The target is a gammaproteobacterial protein containing a regulator of ribonuclease activity B domain. Its binding site spanned helices, strands and loops, with many acidic side chains among hydrophobic and aromatic ones.

Target sequence: MNFPDDTDGDVLRSLDESGFDFSKPTTIDFNIDFVSWPPHPDAISKLKEFAGAVEIYEPDEEYSGYVLFNIHQILSYELVIDTQENVTTLMAEYGGVCESWGVFS

Starting antibody Fv: VH: QVQLVQSGAEVKKPGASVKVSCKAFGYTFADYSMHWVRQAPGQGLEWVGWISYRSGLTKYAQKFQGRVTMTRDTSISTAYMELSRLRSDDTAVYYCARANYLNFVPFFNVWGQGTMVTVSS VL: DIQMTQSPSSVSASVGDRVTIACRASQDIGNGVNWYQQRPGKAPQLLIYAASRLQSGVPSRFSGSGSGTDFTLTINSLQPEDFATYYCQQGSGRPLTFGGGTKLEIK

Computed backbone of the complex, before any changes:
Amino acid sequence: MNFPDDTDGDVLRSLDESGFDFSKPTTIDFNIDFVSWPPHPDAISKLKEFAGAVEIYEPDEEYSGYVLFNIHQILSYELVIDTQENVTTLMAEYGGVCESWGVFS
Amino acid sequence: QVQLVQSGAEVKKPGASVKVSCKAFGYTFADYSMHWVRQAPGQGLEWVGWISYRSGLTKYAQKFQGRVTMTRDTSISTAYMELSRLRSDDTAVYYCARANYLNFVPFFNVWGQGTMVTVSS
Amino acid sequence: DIQMTQSPSSVSASVGDRVTIACRASQDIGNGVNWYQQRPGKAPQLLIYAASRLQSGVPSRFSGSGSGTDFTLTINSLQPEDFATYYCQQGSGRPLTFGGGTKLEIK
């Protein structure tokens, strides 16, 4: 498969080379980082409205806090780009950015 | 010919500020996040922080919080790191590094040549 | 912060030798380890990412292994250009942290 030369395209190319099956739906995790912790309650409410459920991971001495959500769909370049852009726009007023994603077998 | 080219060496007095530039060539600047890593003479590598190219969100290692500012100018494909209230233990080579990611883990596959910042009275 | 303990801090070896460098994380980081080579006066260069994936253009004599807390970089049949300092780096936690380095010197 052909993927663009960018952060997301590089990940998809790596998955393709490892034999990932793009023909069936998979769980795709998206990570949201925030400038400050905790995120505003309205940010969490809007994310739940968007994604149904979110996972909130509190910071500790070893890790920054973050928020995770997932979708279950056919993985594609357009899907990950659109999701990251839409969520970053939604979270911008709360200091949040969505710019990473992953699939775990 | 993906490449990061940094500004030249700087000599500063304690209490001053320094702003290091990092210009990207051979790829679309807005498509990758930039990290900054420093190395004191004869010492190991230390992460300073990063800037998101999509939103401009920054995060800094705690020891630099309040003294470092990372910015970008996408119109000239250039990232900046400014460090204020310099002291002698800030003497180091400062690197910019382009990150790629796999399952949320960044790795640095493109590095600038480094900028030596010397802080001495 | 996640501590990365790298050993040995230095090693003397001859061309053709096999060298193993270890890195231990203070907590389980999965495969979230990368390895870099730094020649004197140069920027670091990526060798291995995700514990075992070889970066494009890196010679196959380099390999990485491990998961969880214990990771290893192996260099088979050392070449003259391999005499450098090697760093592990974890990317699972924040801040990102590096091992203290292993200086590989010619015997």

HC and LC mark the binder's heavy and light chains, each numbered sequentially rather than by an antibody scheme. All structures and binding effects here were computed, not measured.

The first candidate carried HC R54T in CDR-H2, where the arginine formed a salt bridge with target Asp8 and lay against Glu99. Predicted affinity after this mutation was sharply reduced. No reliable pose emerged, but threonine, short and neutral, could not have kept the salt bridge, a likely cause.

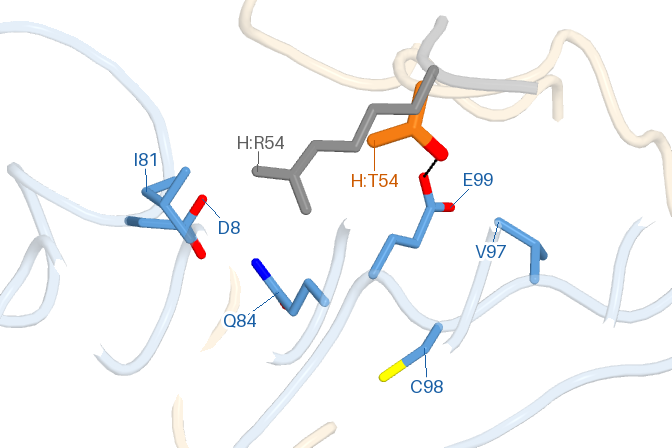
HC R54T near target Asp8 and Glu99, with the old side chain gray, the new one orange and target residues blue. In every panel, a dashed line is a polar contact in that particular model; the text follows the consensus of the predictions, so the two can differ.

Next came HC Y32N/LC R94L. The CDR-H1 tyrosine rested on target Asp6 and Thr7 and hydrogen-bonded to Asp10 and the Asp6 backbone, while the CDR-L3 arginine only grazed target Glu62, Tyr63 and Ser64. The pair seemed to diminish modelled affinity greatly. The complex could not be placed with confidence, and although the tyrosine had more to lose, neither mutation was tested alone.

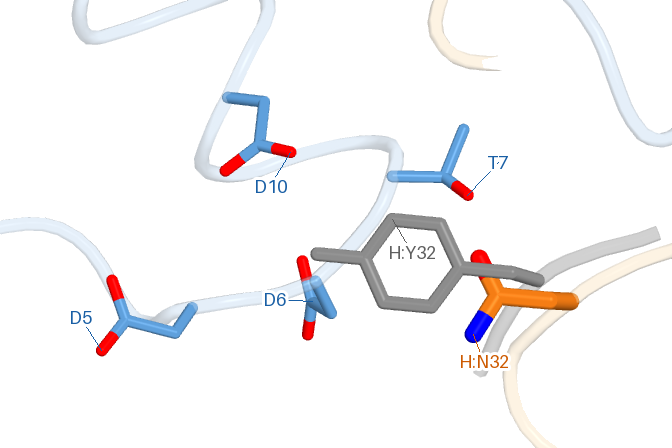
HC Y32N, overlaid on the earlier design's pose, near target Asp6, Thr7 and Asp10.

HC L57V shortened a CDR-H2 leucine that touched target Asp33, Val35 and Val97. Under this mutation, the interface was predicted to become much weaker. There was no dependable pose to inspect, but valine may have been too short to reach the target's two valines.

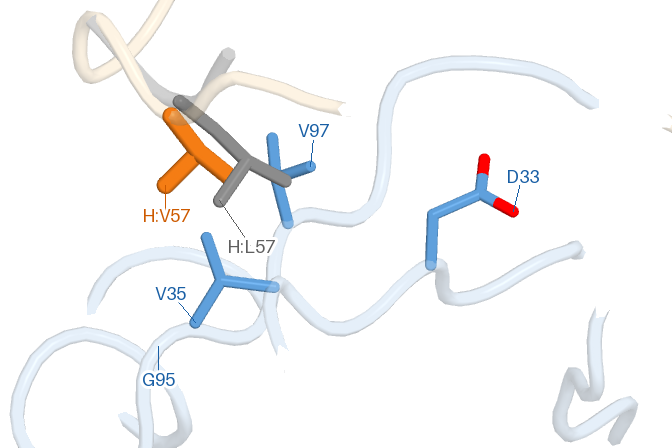
HC L57V beside target Asp33, Val35 and Val97.

HC Y32A/F104T replaced the same CDR-H1 tyrosine and a CDR-H3 phenylalanine that sat against target Asp29, Asn31, Ser100 to Gly102, and Phe104. Compared with the start, still the best design so far, its computed binding was judged far worse. The binding geometry was uncertain. Removing both rings probably cost considerable packing, though their shares could not be separated.

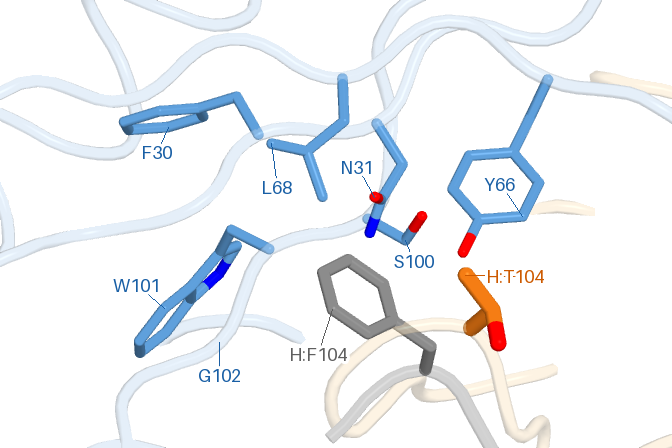
HC F104T among target Asn31, Ser100, Trp101 and Gly102.

LC Q27W changed a CDR-L1 glutamine that contacted target Glu62 and hydrogen-bonded to Tyr63. The modelled interaction kept roughly the strength of the start, and the mutation was set aside. Tryptophan touched both residues without the hydrogen bond, suggesting that this bond was dispensable or compensated.

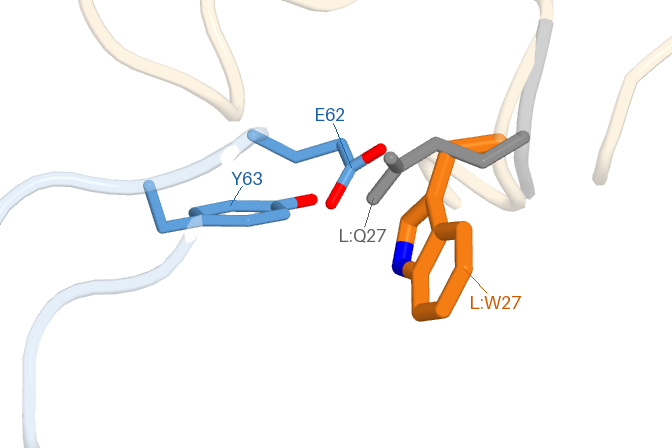
LC Q27W beside target Glu62 and Tyr63.

HC D31K reversed the charge of a CDR-H1 aspartate that lay against target Asp6, itself negative, and made a backbone hydrogen bond to Thr7. Against the target, this candidate was predicted to perform better, and it became the best design so far. Lysine kept those contacts and added a backbone-to-backbone bond with target Thr7, while HC Arg54 gained contacts with target Val97 and Cys98. Relief of charge repulsion was a plausible reason.

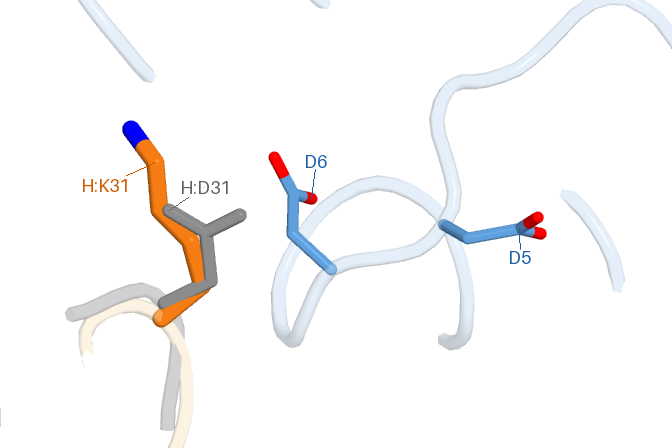
HC D31K near target Asp5 and Asp6.

On that background, HC P106Y replaced a CDR-H3 proline with no consistent target contact. Predicted affinity improved, and the mutation was carried forward. The tyrosine hydrogen-bonded to target Ser100, and HC Tyr101 settled against target Thr7 and Val11. HC Lys59 traded its salt bridge with target Asp33 for a bond to the Phe34 backbone, and HC Leu57 left target Val97. The gain probably reflected tyrosine's reach, perhaps helped by freeing the loop from proline's constraint.

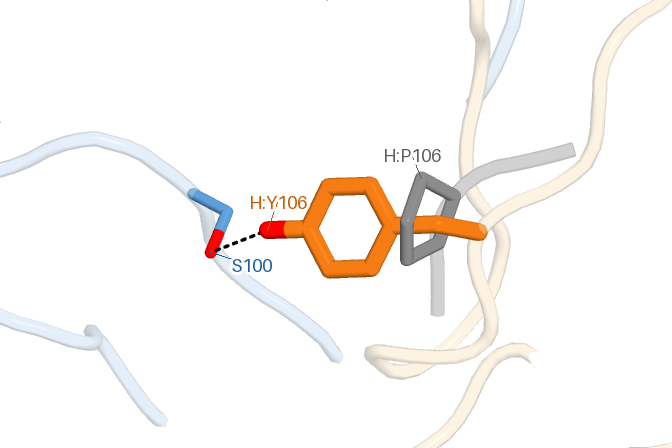
HC P106Y beside target Ser100.

LC I29F enlarged a CDR-L1 isoleucine that just brushed target Tyr63. It seemed to leave computed affinity intact and was not kept. The ring packed against target Tyr63 and LC Arg94 gained a backbone bond with target Ser64, but contacts lost at target Glu61 and Glu62 may have offset this.

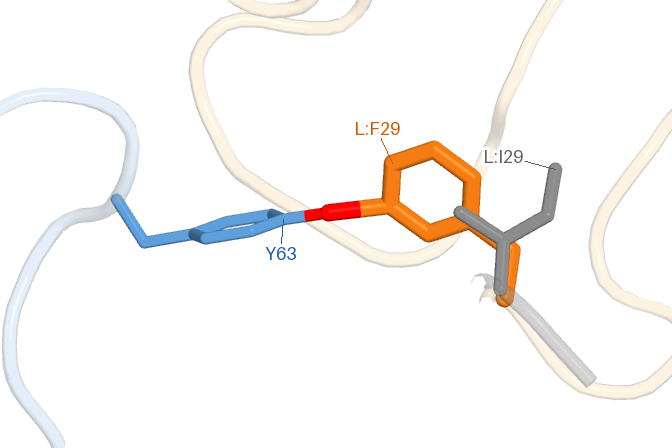
LC I29F beside target Tyr63.

LC G93W put a bulky ring in CDR-L3, where glycine scarcely reached target Tyr63. Under this mutation, the interface was expected to become neither stronger nor weaker, so glycine stayed. Tryptophan met target Tyr66 while LC Gln27 lost touch with target Glu62. Apparently there was room here, but little reward for filling it.

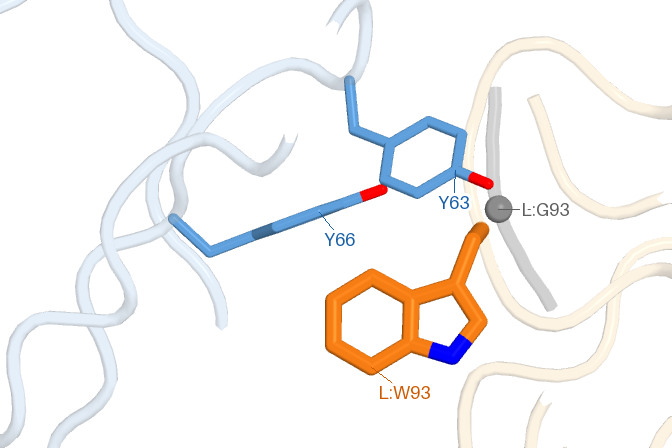
LC G93W near target Tyr63 and Tyr66.

LC D28E lengthened a CDR-L1 aspartate in marginal contact with target Tyr63. Set against the best design so far, its predicted binding was judged equivalent, and it was not adopted. Glutamate remained just as peripheral, which likely explained the tie.

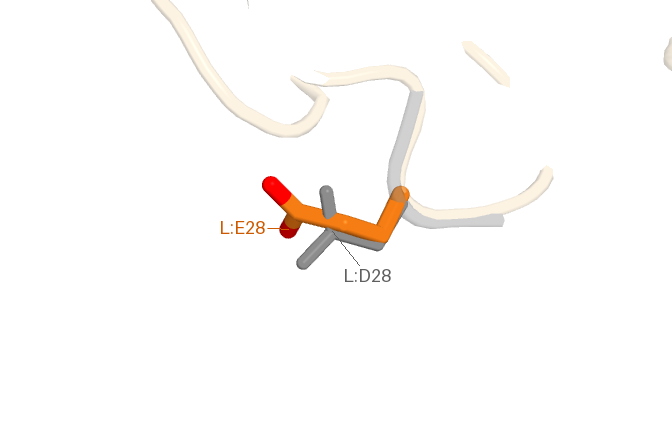
LC D28E, with no target residue close enough to be drawn.

HC L57F placed a ring where leucine now touched only target Val35. The computed interaction held about the same strength, and leucine was retained. Phenylalanine spread over target Asp33, Phe34, Val35 and Val97, while HC Ser55 lost its contact with that last residue. Taken with the valine candidate, this suggested that the position needed leucine's reach but gained little from more bulk.

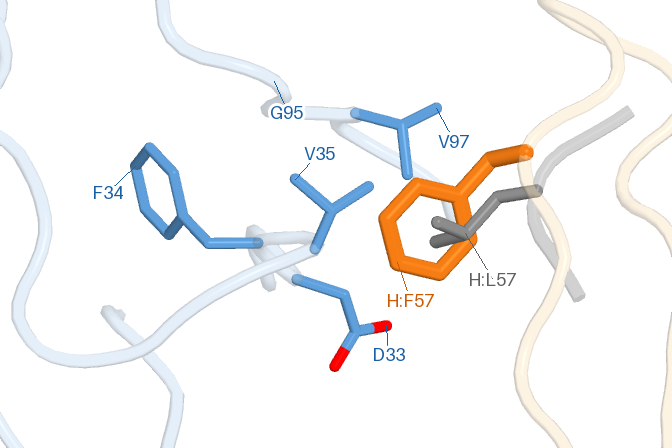
HC L57F among target Asp33, Phe34, Val35 and Val97.

HC Y101V replaced a CDR-H3 tyrosine that lay against target Thr7, Val11 and Ser100 and hydrogen-bonded to the Trp101 backbone. In the predictions, it performed worse than the best design so far. Of those contacts valine kept only Ser100, so the long, hydroxyl-tipped ring was probably needed to bridge the target's helix and loop.

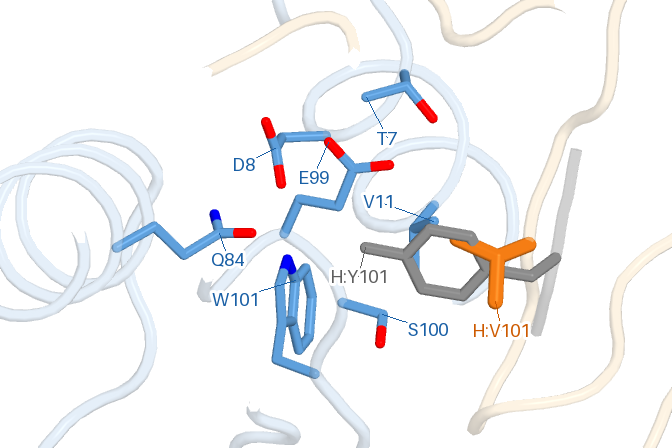
HC Y101V among target Thr7, Val11, Ser100 and Trp101.

HC Y53Q changed a CDR-H2 tyrosine that leaned on target Thr7 and hydrogen-bonded to Asp8. Modelled affinity after this mutation was reduced. Glutamine bonded to target Thr7 instead, apparently a poor exchange for ring packing and a bond to a charged partner.

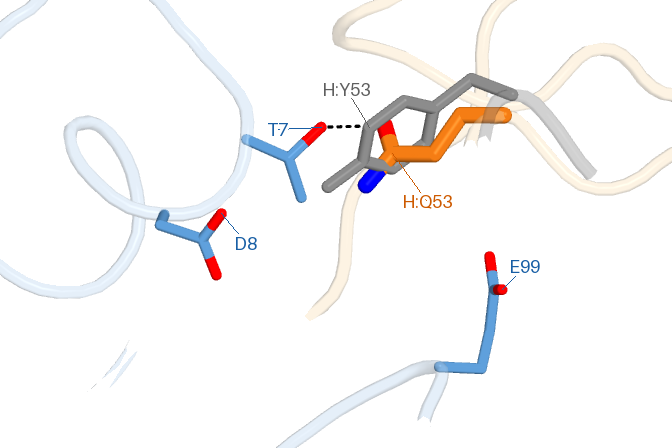
HC Y53Q near target Thr7, Asp8 and Glu99.

HC K31D/A99G restored aspartate where lysine contacted target Asp6 and Thr7, and trimmed a CDR-H3 alanine that had no lasting target contact. The pair seemed to enhance predicted affinity and gave the new best design so far. Aspartate kept the backbone bonds to target Thr7 despite again facing a like charge, and glycine made no steady contact. HC Tyr53 and Arg54 gained backbone hydrogen bonds to target Glu99, with the tyrosine also packing there. Since lysine had earlier been preferred, glycine may have let the loops settle more favorably, but no candidate isolated it.

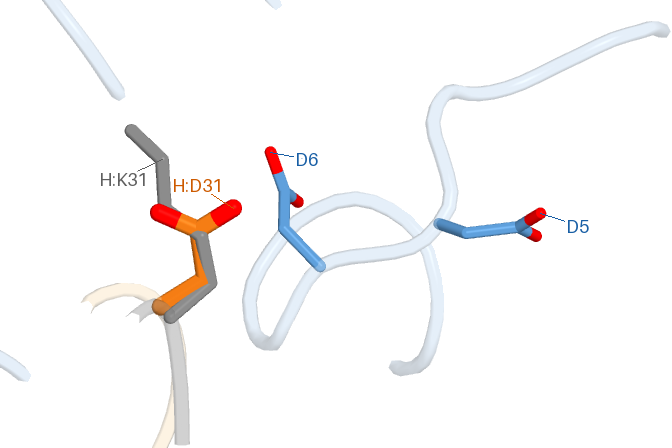
HC K31D near target Asp5 and Asp6.

LC S92I replaced a CDR-L3 serine that skimmed target Tyr63. Under it, the modelled interface became no stronger or weaker, and serine stayed. Isoleucine found no stable partner on the target, so the position probably contributed little.

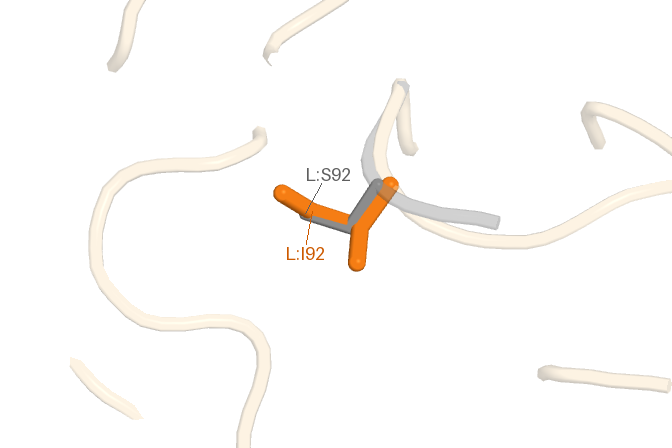
LC S92I, with no target residue near enough to show.

HC S52D introduced a charge where a CDR-H2 serine hydrogen-bonded to target Glu99. Weighed against the best design so far, its computed binding was judged worse. Aspartate touched target Val97 instead, and HC Tyr53 and Arg54 lost their backbone bonds to target Glu99. A carboxylate cannot donate serine's hydrogen bond and likely repelled the glutamate, outweighing new contacts from HC Lys59 and Tyr106.

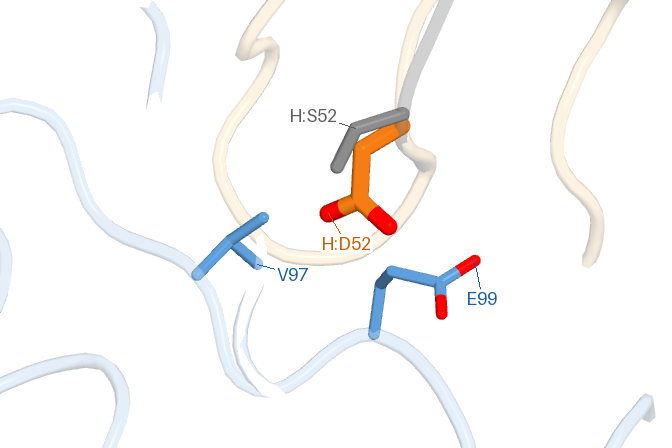
HC S52D beside target Val97 and Glu99.

HC R54V removed the arginine that paired with target Asp8, touched Gln84 and Glu99, and bonded to Glu99 through its backbone. The predicted interaction lost strength against the best design so far. Valine rested on target Val97 and Glu99, but the salt bridge and backbone bond were gone. As with threonine, a short neutral side chain seemed unable to replace arginine's reach and charge.

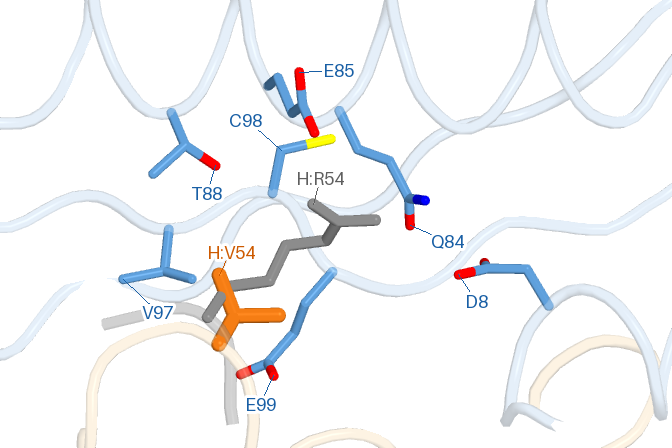
HC R54V among target Asp8, Gln84, Val97 and Glu99.

The best design overall came from the HC K31D/A99G candidate and was predicted to bind far better than the start, with a confidently modelled interface. With HC Asp31 restored, it differed from the start only by HC A99G/P106Y.

Final sequence: VH: QVQLVQSGAEVKKPGASVKVSCKAFGYTFADYSMHWVRQAPGQGLEWVGWISYRSGLTKYAQKFQGRVTMTRDTSISTAYMELSRLRSDDTAVYYCARGNYLNFVYFFNVWGQGTMVTVSS VL: DIQMTQSPSSVSASVGDRVTIACRASQDIGNGVNWYQQRPGKAPQLLIYAASRLQSGVPSRFSGSGSGTDFTLTINSLQPEDFATYYCQQGSGRPLTFGGGTKLEIK

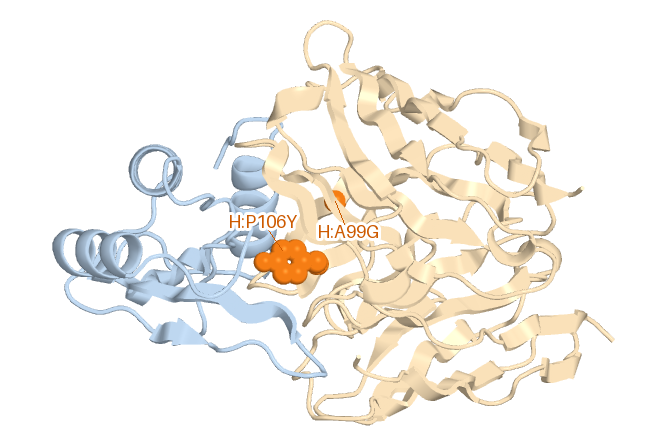
The whole final complex, with the target pale blue, the binder pale orange and side chains that differ from the start as orange spheres.

The predictions favored an interface carried mainly by the heavy chain. In CDR-H2, that meant a small neutral hydrogen-bond donor at HC 52 for target Glu99, tyrosine at HC 53 and arginine at HC 54 for target Asp8, and a hydrophobic side chain with at least leucine's reach at HC 57 for target Val35 and Val97. In CDR-H3, they favored tyrosine at HC 101, spanning target Thr7, Val11 and Trp101, and at HC 106, bonding to target Ser100. The rings of HC Tyr32 and Phe104 and the small HC Gly99 also looked worth keeping, although the evidence came only from paired mutations. HC 31 accommodated either charge, with lysine preferred when tested alone.

The predictions argued against shortening the heavy chain's anchoring side chains, stripping its aromatic rings, or placing an acid against target Glu99. Added light-chain bulk around target Tyr63 was tolerated but brought no expected gain.